Designing a minibinder against the HigA antidote protein

The target is a HigA family addiction module antidote protein.

Target sequence: MRKLKPVTPGELLREEFLIPMGLTQYGLAKEIGVPAQRIGDIVGGKRAITADTDLRLCRFFGLSNGYWLRAQAAYDTEVAEEALAKTLAKIRPWAGVPTHAGSRA

Starting binder sequence: SERVRNAVRRLRVKIALLEDDHSPADREGAIAHARRFLVQLRALGPEHPGVRELIGRVEAALRRLE

Modelled complex:
């Protein structure tokens, strides 16, 4: 079974928005008023999503504000969990904190 | 196939983002996106691993939004 990499916001943008909608990176940049290189760097995984970019993309795509920032946070967290697994195991939880986050509403 | 697995991988992220948005500022937009996810999932085929699960999750999100 092949291990799949975590999804970057750029991969999400290209593969799930631009390609299906028939939009180029240049066309998107024009529509939201940013330099095309910003979009290219995001798609290439070389640039993180900022609040400025999130708001422009959310307005254009009809998404709730923060959508792309949350995608960035999910990616960063997934990558960091893998890299820090041993380090995190050495950190003792605060006494009485549940260890299963999904069990809390 | 690998193409389907990658599409499911990416849709899973999008669906999680939809689920996390409990009070979307644009409710109609959120509903439209959820409906598009169903179209995409059905096109991938319900026989593929994880697709049925994701369809169920999107339908639950739609019930919450509508």
């Amino acid at each position: 079974m092949r291990k799949l990499k975590p999804v970057t916001p750029g991969e999400l943008l290209r593969e799930e928005f631009l390609i299906p909608m028939g939009l180029t990176q240049y066309g998107l940049a024009k529509e939201i008023g940013v330099p095309a290189q910003r979009i290219g760097d995001i798609v290439g995984g070389k640039r993180a999503i900022t609040a400025d970019t999130d708001l422009r993309l959310c307005r254009f795509f009809g998404l709730s504000n923060g959508y792309w920032l949350r995608a960035q946070a999910a990616y960063d967290t997934e990558v960091a969990e893998e890299a820090l697994a041993k380090t995190l195991a050495k950190i003792r939880p605060w006494a009485g904190v549940p260890t299963h986050a999904g069990s809390r509403a | 196939s690998e193409r389907v697995r990658n599409a499911v991988r990416r849709l899973r992220v999008k669906i999680a983002l939809l689920e996390d948005d409990h009070s979307p500022a644009d409710r109609e937009g959120a509903i439209a996106h959820a409906r598009r996810f169903l179209v995409q999932l059905r096109a991938l085929g319900p026989e593929h691993p994880g697709v049925r699960e994701l369809i169920g999750r999107v339908e639950a999100a739609l019930r919450r939004l509508e």

Every structure and outcome here reflects how a computer model sees the interface, and none comes from a laboratory measurement.

1. The first candidate carries Arg10Ser, in the binder's first helix. Arg10 lies against the target's Val7 and Glu15 and forms salt bridges with its Glu11 and Glu16. The mutation is predicted to be very harmful, and the starting design remains the running best. The model cannot place this binder with confidence, probably because a short, neutral serine can neither reach the glutamates nor balance their charge.

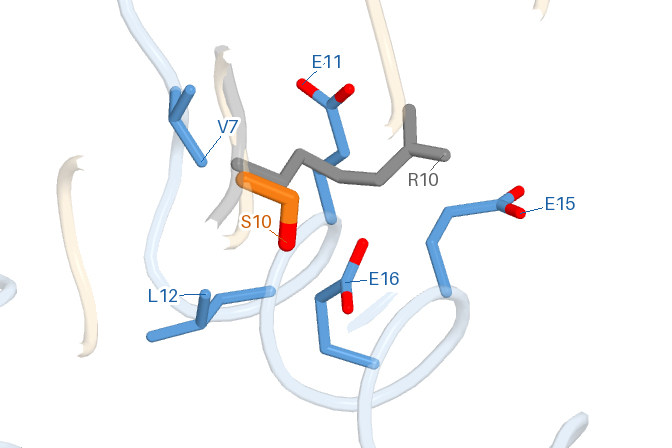
Arg10Ser laid onto the earlier pose, with the old side chain in gray, the new one in orange and target residues Val7, Glu11, Leu12, Glu15 and Glu16 in blue. Each close-up shows one of several predicted models, with close polar atoms joined by dashes; the text goes by what most predictions agree on, which may be fewer bonds.

2. Arg10Tyr replaces the same glutamate-pairing arginine with a large aromatic residue. This is predicted to be harmful, so the arginine stays. No reliable pose emerges. Tyrosine offers bulk and a hydroxyl group but no positive charge, which suggests that size alone does not satisfy this acidic patch.

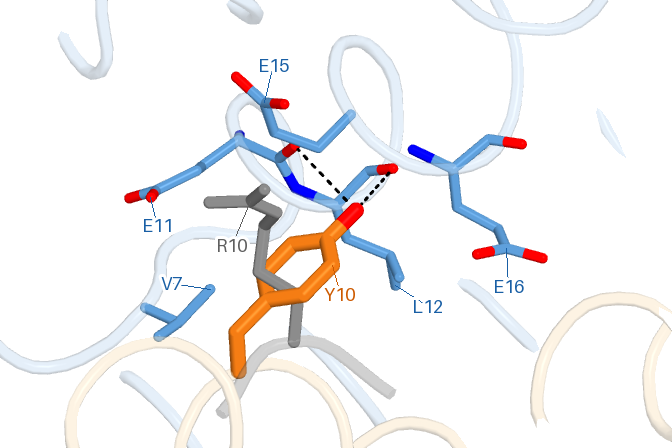
Arg10Tyr beside target residues Val7, Glu11, Leu12, Glu15 and Glu16.

3. Ser23Asn + His33Arg alters the binder's loop and second helix. Ser23 has no lasting contact with the target, while His33 rests on the target's Leu63 and hydrogen bonds to the backbone of its Phe61. The pair is predicted to be helpful, and this candidate becomes the running best. Asn23 finds no regular partner, Arg33 keeps only the Leu63 contact, and the binder's Lys14 leaves the target's Phe17. These contacts do not explain the gain, and neither mutation can be credited alone.

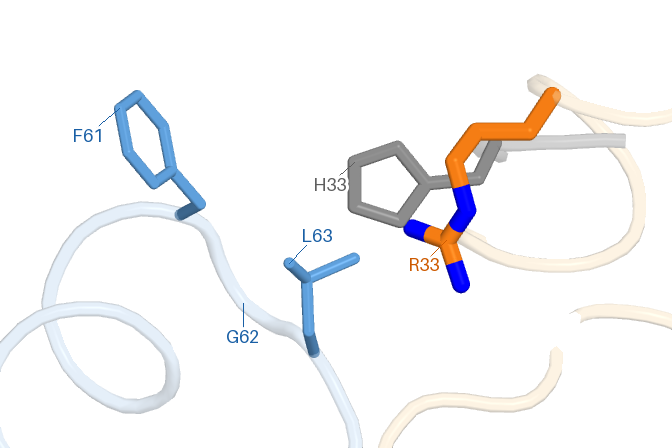
His33Arg with target residues Phe61, Gly62 and Leu63.

4. Next comes Asp20Asn + Arg33Tyr. Asp20, at the end of the binder's first helix, grazes the target's Arg70, and Arg33 sits against the target's Leu63. Together the mutations are predicted to be harmful, and neither is kept. Tyr33 retains the Leu63 contact and adds a hydrogen bond to the target's Tyr67, while Asn20 touches nothing consistently. Losing a negative charge near Arg70 may cost more than the new bond provides, though the two effects cannot be separated.

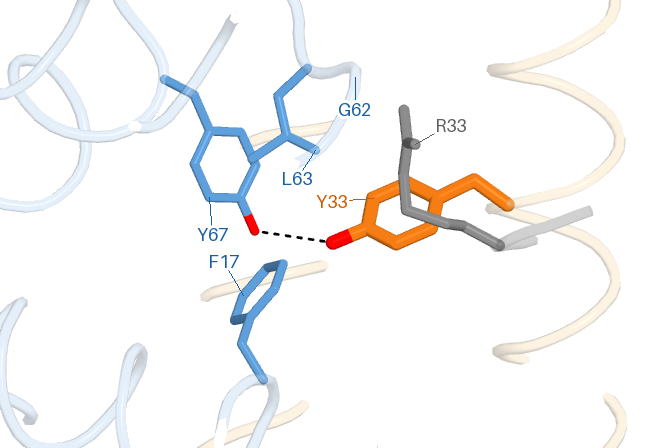
Arg33Tyr among target residues Phe17, Gly62, Leu63 and Tyr67.

5. Lys14Asn changes a first-helix residue that leans on the target's Leu12 and forms a salt bridge with its Glu16. The prediction is that this is harmful, leaving the running best unchanged. Asn14 still meets Glu16, now through a hydrogen bond, but no longer reaches Leu12. Contacts around the binder's loop also rearrange, and its Arg33 comes off the target's Leu63. Lysine likely suits the site because it combines a long hydrocarbon stem with a charged tip.

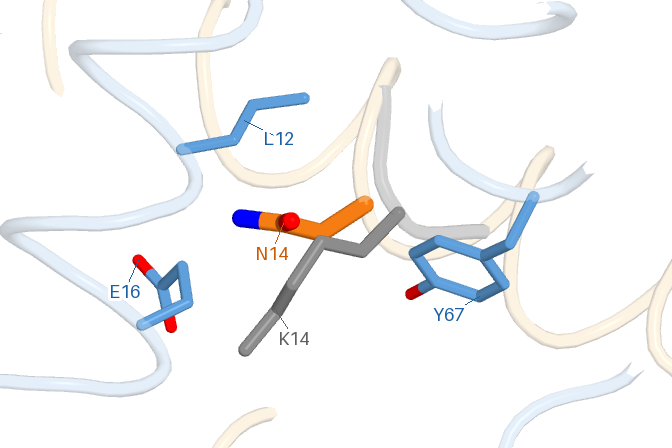
Lys14Asn near target residues Leu12, Glu16 and Tyr67.

6. Arg9Tyr is also in the first helix. Arg9 lies along the target's Leu4 and Val7, hydrogen bonds to its Lys5 backbone and pairs with its Glu11. The swap is predicted to be very harmful and is dropped. The binder's placement becomes uncertain, plausibly because a rigid, neutral ring cannot reproduce arginine's mix of flexible reach, hydrogen bonding and charge.

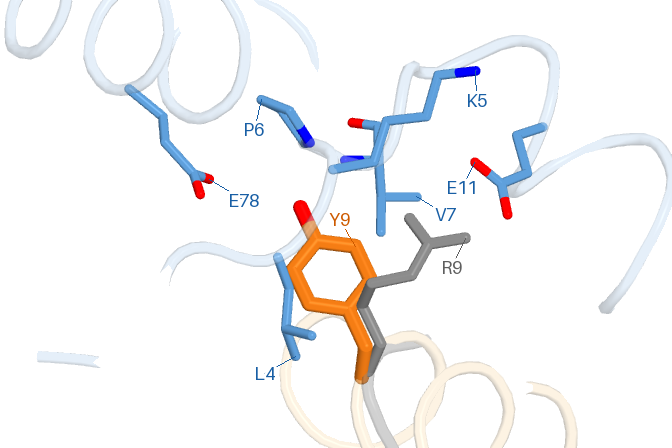
Arg9Tyr overlaid on the earlier pose, with target residues Leu4, Lys5, Pro6, Val7, Glu11 and Glu78.

7. Lys14His + Leu17Asp changes neighbouring turns of the first helix. Lys14 contacts the target's Leu12 and Glu16, and Leu17 nestles against its Tyr67, Arg70 and Ala71. This combination is predicted to be very harmful, so both original residues stay. The binder adopts a different pose in which neither new side chain holds on to the target. Putting a charge into a largely nonpolar site is a likely cause, but the loss of the lysine's salt bridge may contribute too.

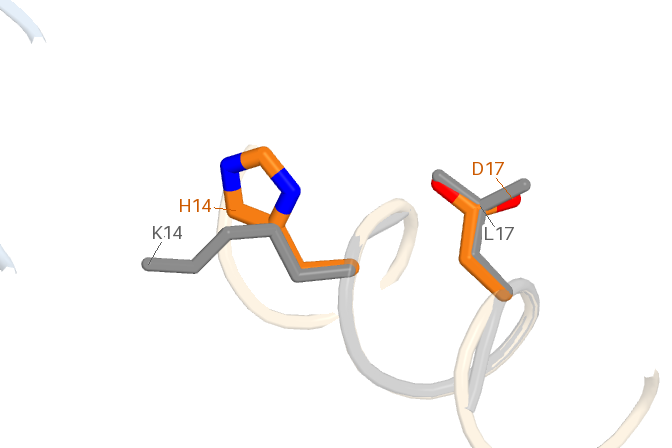
Lys14His + Leu17Asp, with the old binder laid onto the new pose and no target residue near enough to draw.

8. Arg10Asn + Lys14Val replaces two binder residues that form salt bridges with the target's Glu16, with Arg10 also pairing with its Glu11. The change is predicted to be very harmful, and the running best stands. The model settles on no trustworthy arrangement. Both replacements are shorter and neutral, so the result fits the idea that this surface needs long, positively charged partners.

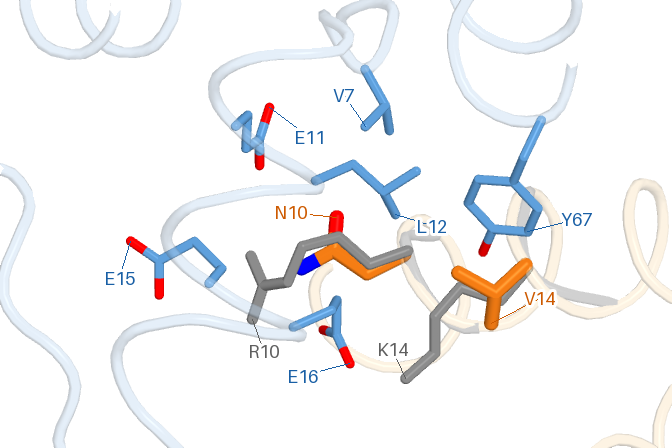
Arg10Asn + Lys14Val on the earlier pose, with target residues Val7, Glu11, Leu12, Glu15, Glu16 and Tyr67.

9. Phe37Tyr adds a hydroxyl group to a second-helix ring that has no regular contact with the target. It is predicted to be helpful and joins the running best. Tyr37 only brushes the target's Tyr67. In the binder's loop, Asn23 and Asp26 now hydrogen bond to the target's Ser64, replacing a bond from the backbone of the binder's Ala25. The benefit may therefore be indirect, arising from how the loop sits.

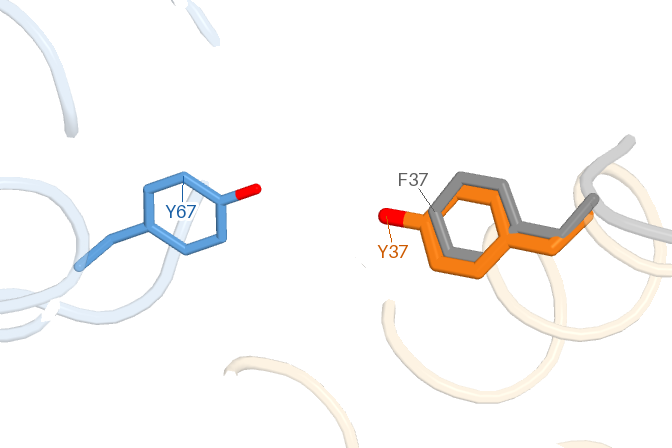
Phe37Tyr next to the target's Tyr67.

10. Arg10Thr + Asn23Asp involves both the first helix and the loop. Arg10 pairs with the target's Glu11 and Glu16, while Asn23 hydrogen bonds to its Ser64. These mutations are predicted to be very harmful and are not carried forward. There is no dependable pose to inspect. Given the other substitutions at position 10, losing the arginine could be explanation enough, and the effect of Asp23 remains unknown.

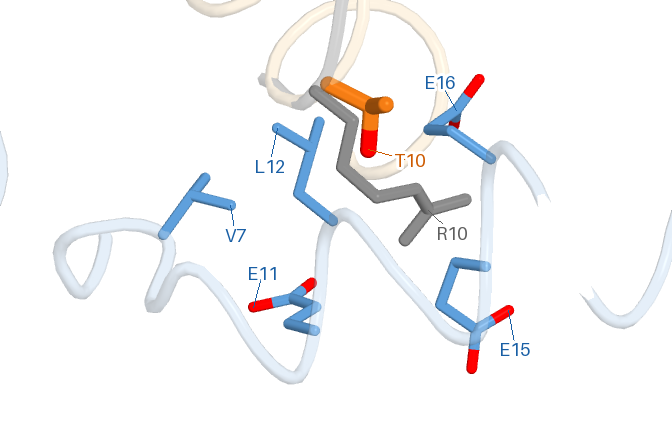
Arg10Thr placed on the earlier pose, with target residues Val7, Glu11, Leu12, Glu15 and Glu16.

11. Asp21Tyr puts an aromatic ring at the start of the binder's loop, where the aspartate hydrogen bonds to the target's Ser64. The predicted effect is very harmful, so Asp21 is retained. Tyr21 finds no stable contact and the binder shifts, with its Arg9 leaving the target's Leu4, Lys5 and Val7 and pairing with Glu78. A small hydrogen bond acceptor seems to help anchor the loop here.

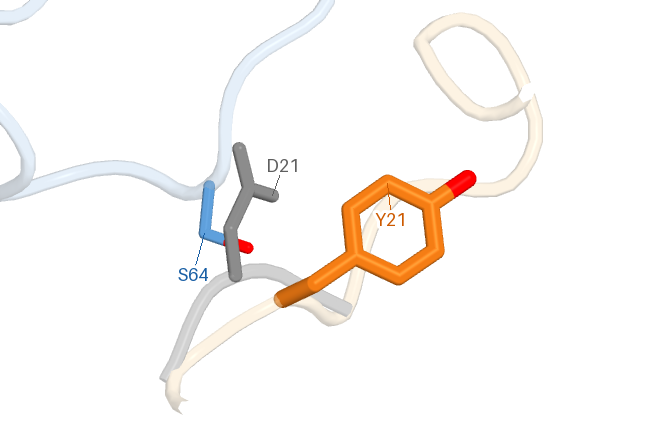
Asp21Tyr and the target's Ser64, with the old binder laid onto the new pose.

12. Asp26Gly removes another loop side chain that hydrogen bonds to the target's Ser64. This one is predicted to be very helpful, giving a new running best. Gly26 makes a backbone-to-backbone hydrogen bond with the target's Gly62, and the pose shifts. The binder's Asp21 now rests on the target's Leu63, and its Arg10 takes over the bond to the target's Lys5 backbone from Arg9. That arginine also gives up the target's Val7 and Glu11 for a salt bridge with Glu78. Glycine allows backbone angles that other residues resist, which may let the two loops fit more closely.

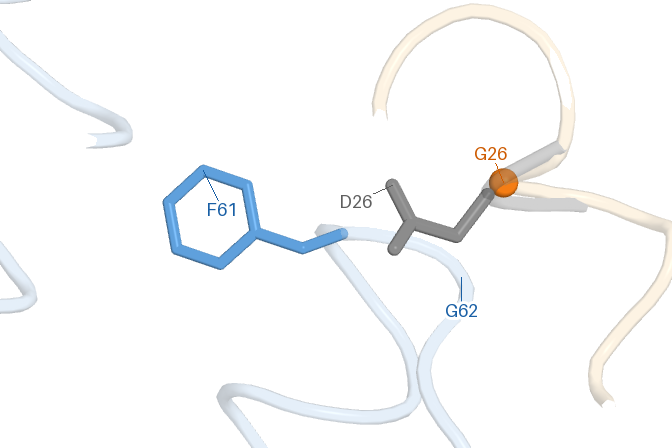
Asp26Gly with target residues Phe61 and Gly62, the old binder superimposed on the new pose.

13. Asp20Tyr + His22Asn flanks the binder's Asp21. Asp20 lightly touches the target's Ser64 and Arg70, and His22 bonds to Ser64 through its own backbone. The pair is predicted to be harmless but brings no clear gain, so it is not adopted. Tyr20 spreads across the target from Ser64 to Tyr67, reaches Arg70 and hydrogen bonds to the Asn65 backbone. Asn22 keeps the backbone bond to Ser64 and adds one from its side chain. A broader interface evidently need not make a better design.

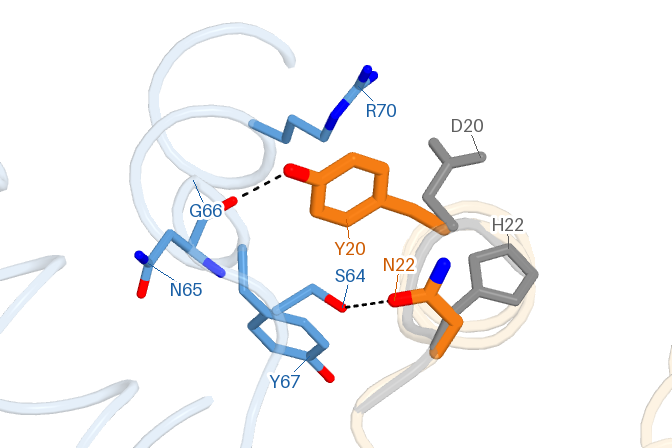
Asp20Tyr + His22Asn with target residues Ser64, Asn65, Gly66, Tyr67 and Arg70.

14. Glu2Tyr + Leu17Ile changes two distant spots on the first helix. Glu2 skims the target's Arg2, while Leu17 now sits among its Leu12, Tyr67, Arg70 and Ala71. The model predicts the combination to be very harmful, and it is set aside. Tyr2 bonds to the target's Arg2 backbone and lies on its Leu4, but Ile17 loses touch with Leu12 and Arg70. Isoleucine branches closer to the backbone than leucine and may fill the site less well, although Tyr2 could share the blame.

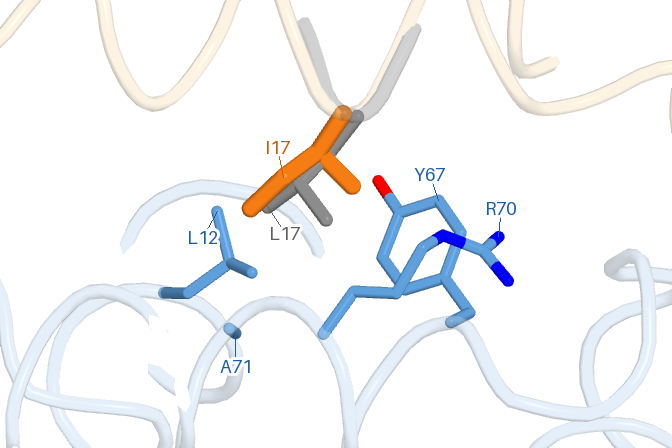
Leu17Ile among target residues Leu12, Tyr67, Arg70 and Ala71.

15. Asp21Leu introduces a nonpolar side chain of similar shape into the loop. In the running best, Asp21 touches the target's Leu63 and Tyr67 and hydrogen bonds to both the backbone and the side chain of its Ser64. The mutation is predicted to be very harmful, and the aspartate stays. Leu21 keeps only the Leu63 contact, and the binder's Arg36 loses a bond to the target's Glu16 backbone. As with tyrosine at this position, the missing hydrogen bonding to Ser64 is the likely cost.

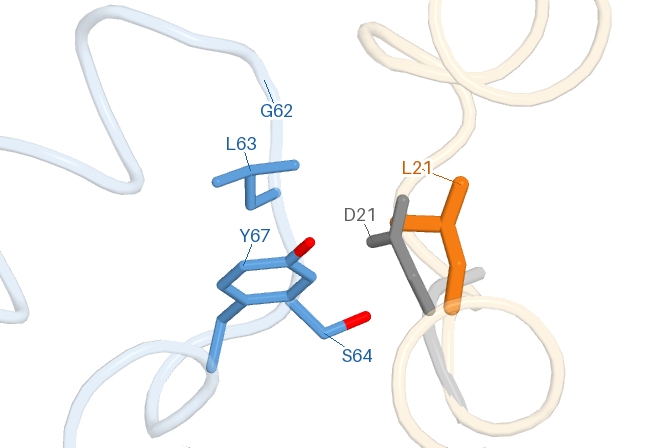
Asp21Leu beside target residues Gly62, Leu63, Ser64 and Tyr67.

16. Leu17Val shortens the first-helix side chain that meets the target's Leu12, Tyr67, Arg70 and Ala71. It is predicted to be harmful, so leucine is kept. Val17 holds the other contacts but falls short of Leu12. Elsewhere, the binder's Asn6 gains contacts with the target's Lys3 and Leu4, while its Arg10 and Arg36 lose bonds to the target's backbone. Since isoleucine also misses Leu12, the site appears to need leucine's reach as well as its nonpolar character.

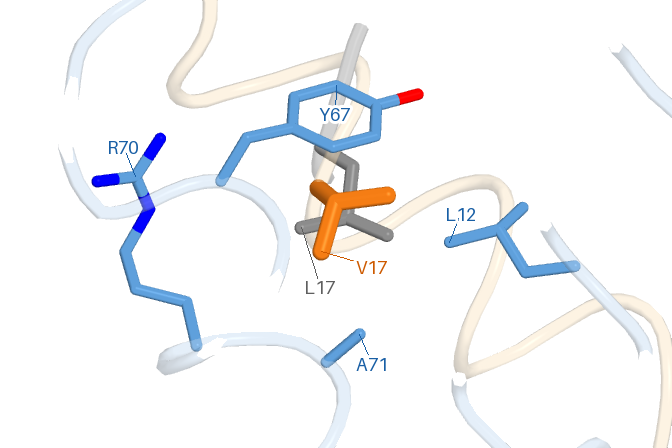
Leu17Val with target residues Leu12, Tyr67, Arg70 and Ala71.

The best design overall is candidate 12, which carries Ser23Asn + Asp26Gly + His33Arg + Phe37Tyr. It is predicted to be far better than the start, and its interface is modelled with confidence.

Final binder sequence: SERVRNAVRRLRVKIALLEDDHNPAGREGAIARARRYLVQLRALGPEHPGVRELIGRVEAALRRLE

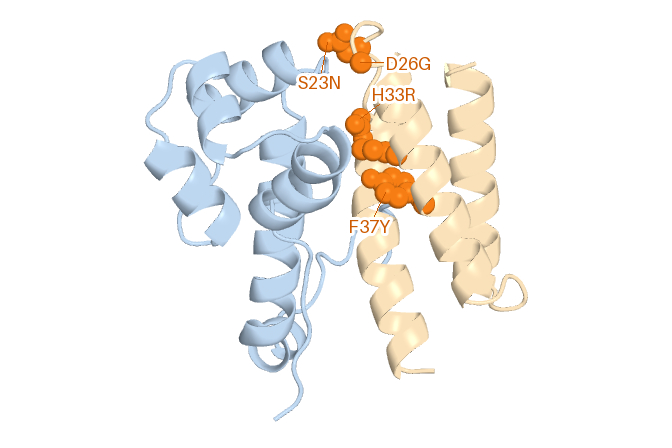
The whole final complex, with the target in pale blue, the binder in pale orange and the side chains that differ from the start as orange spheres.

Against this target, the predictions favor a first helix with long, positive side chains facing the target's glutamates: Arg9 with Glu78, Arg10 with Glu11 and Lys14 with Glu16. Further along that helix, they favor leucine at position 17, where it reaches the target's Leu12, Tyr67, Arg70 and Ala71.

In the binder's loop, the preference is for close hydrogen bonding to the target's Gly62, Leu63 and Ser64. Asp21 supplies a small polar anchor, Asn23 and the His22 backbone add bonds, and glycine at position 26 meets the target backbone to backbone. The second helix adds support in the final model, with Arg33 on the target's Phe17 and both Arg36 and Tyr37 bonding to its Glu16, though Arg36 itself is never varied.

The predictions argue against neutral residues at binder positions 9, 10 and 14, against aromatic or nonpolar replacements for Asp21, and against shortening Leu17. Aspartate and isoleucine at position 17 also look unfavorable, but each appears only alongside another mutation. Keeping these charge pairs, the leucine's fit and the loop's hydrogen bonds appears to matter more than simply adding contact area.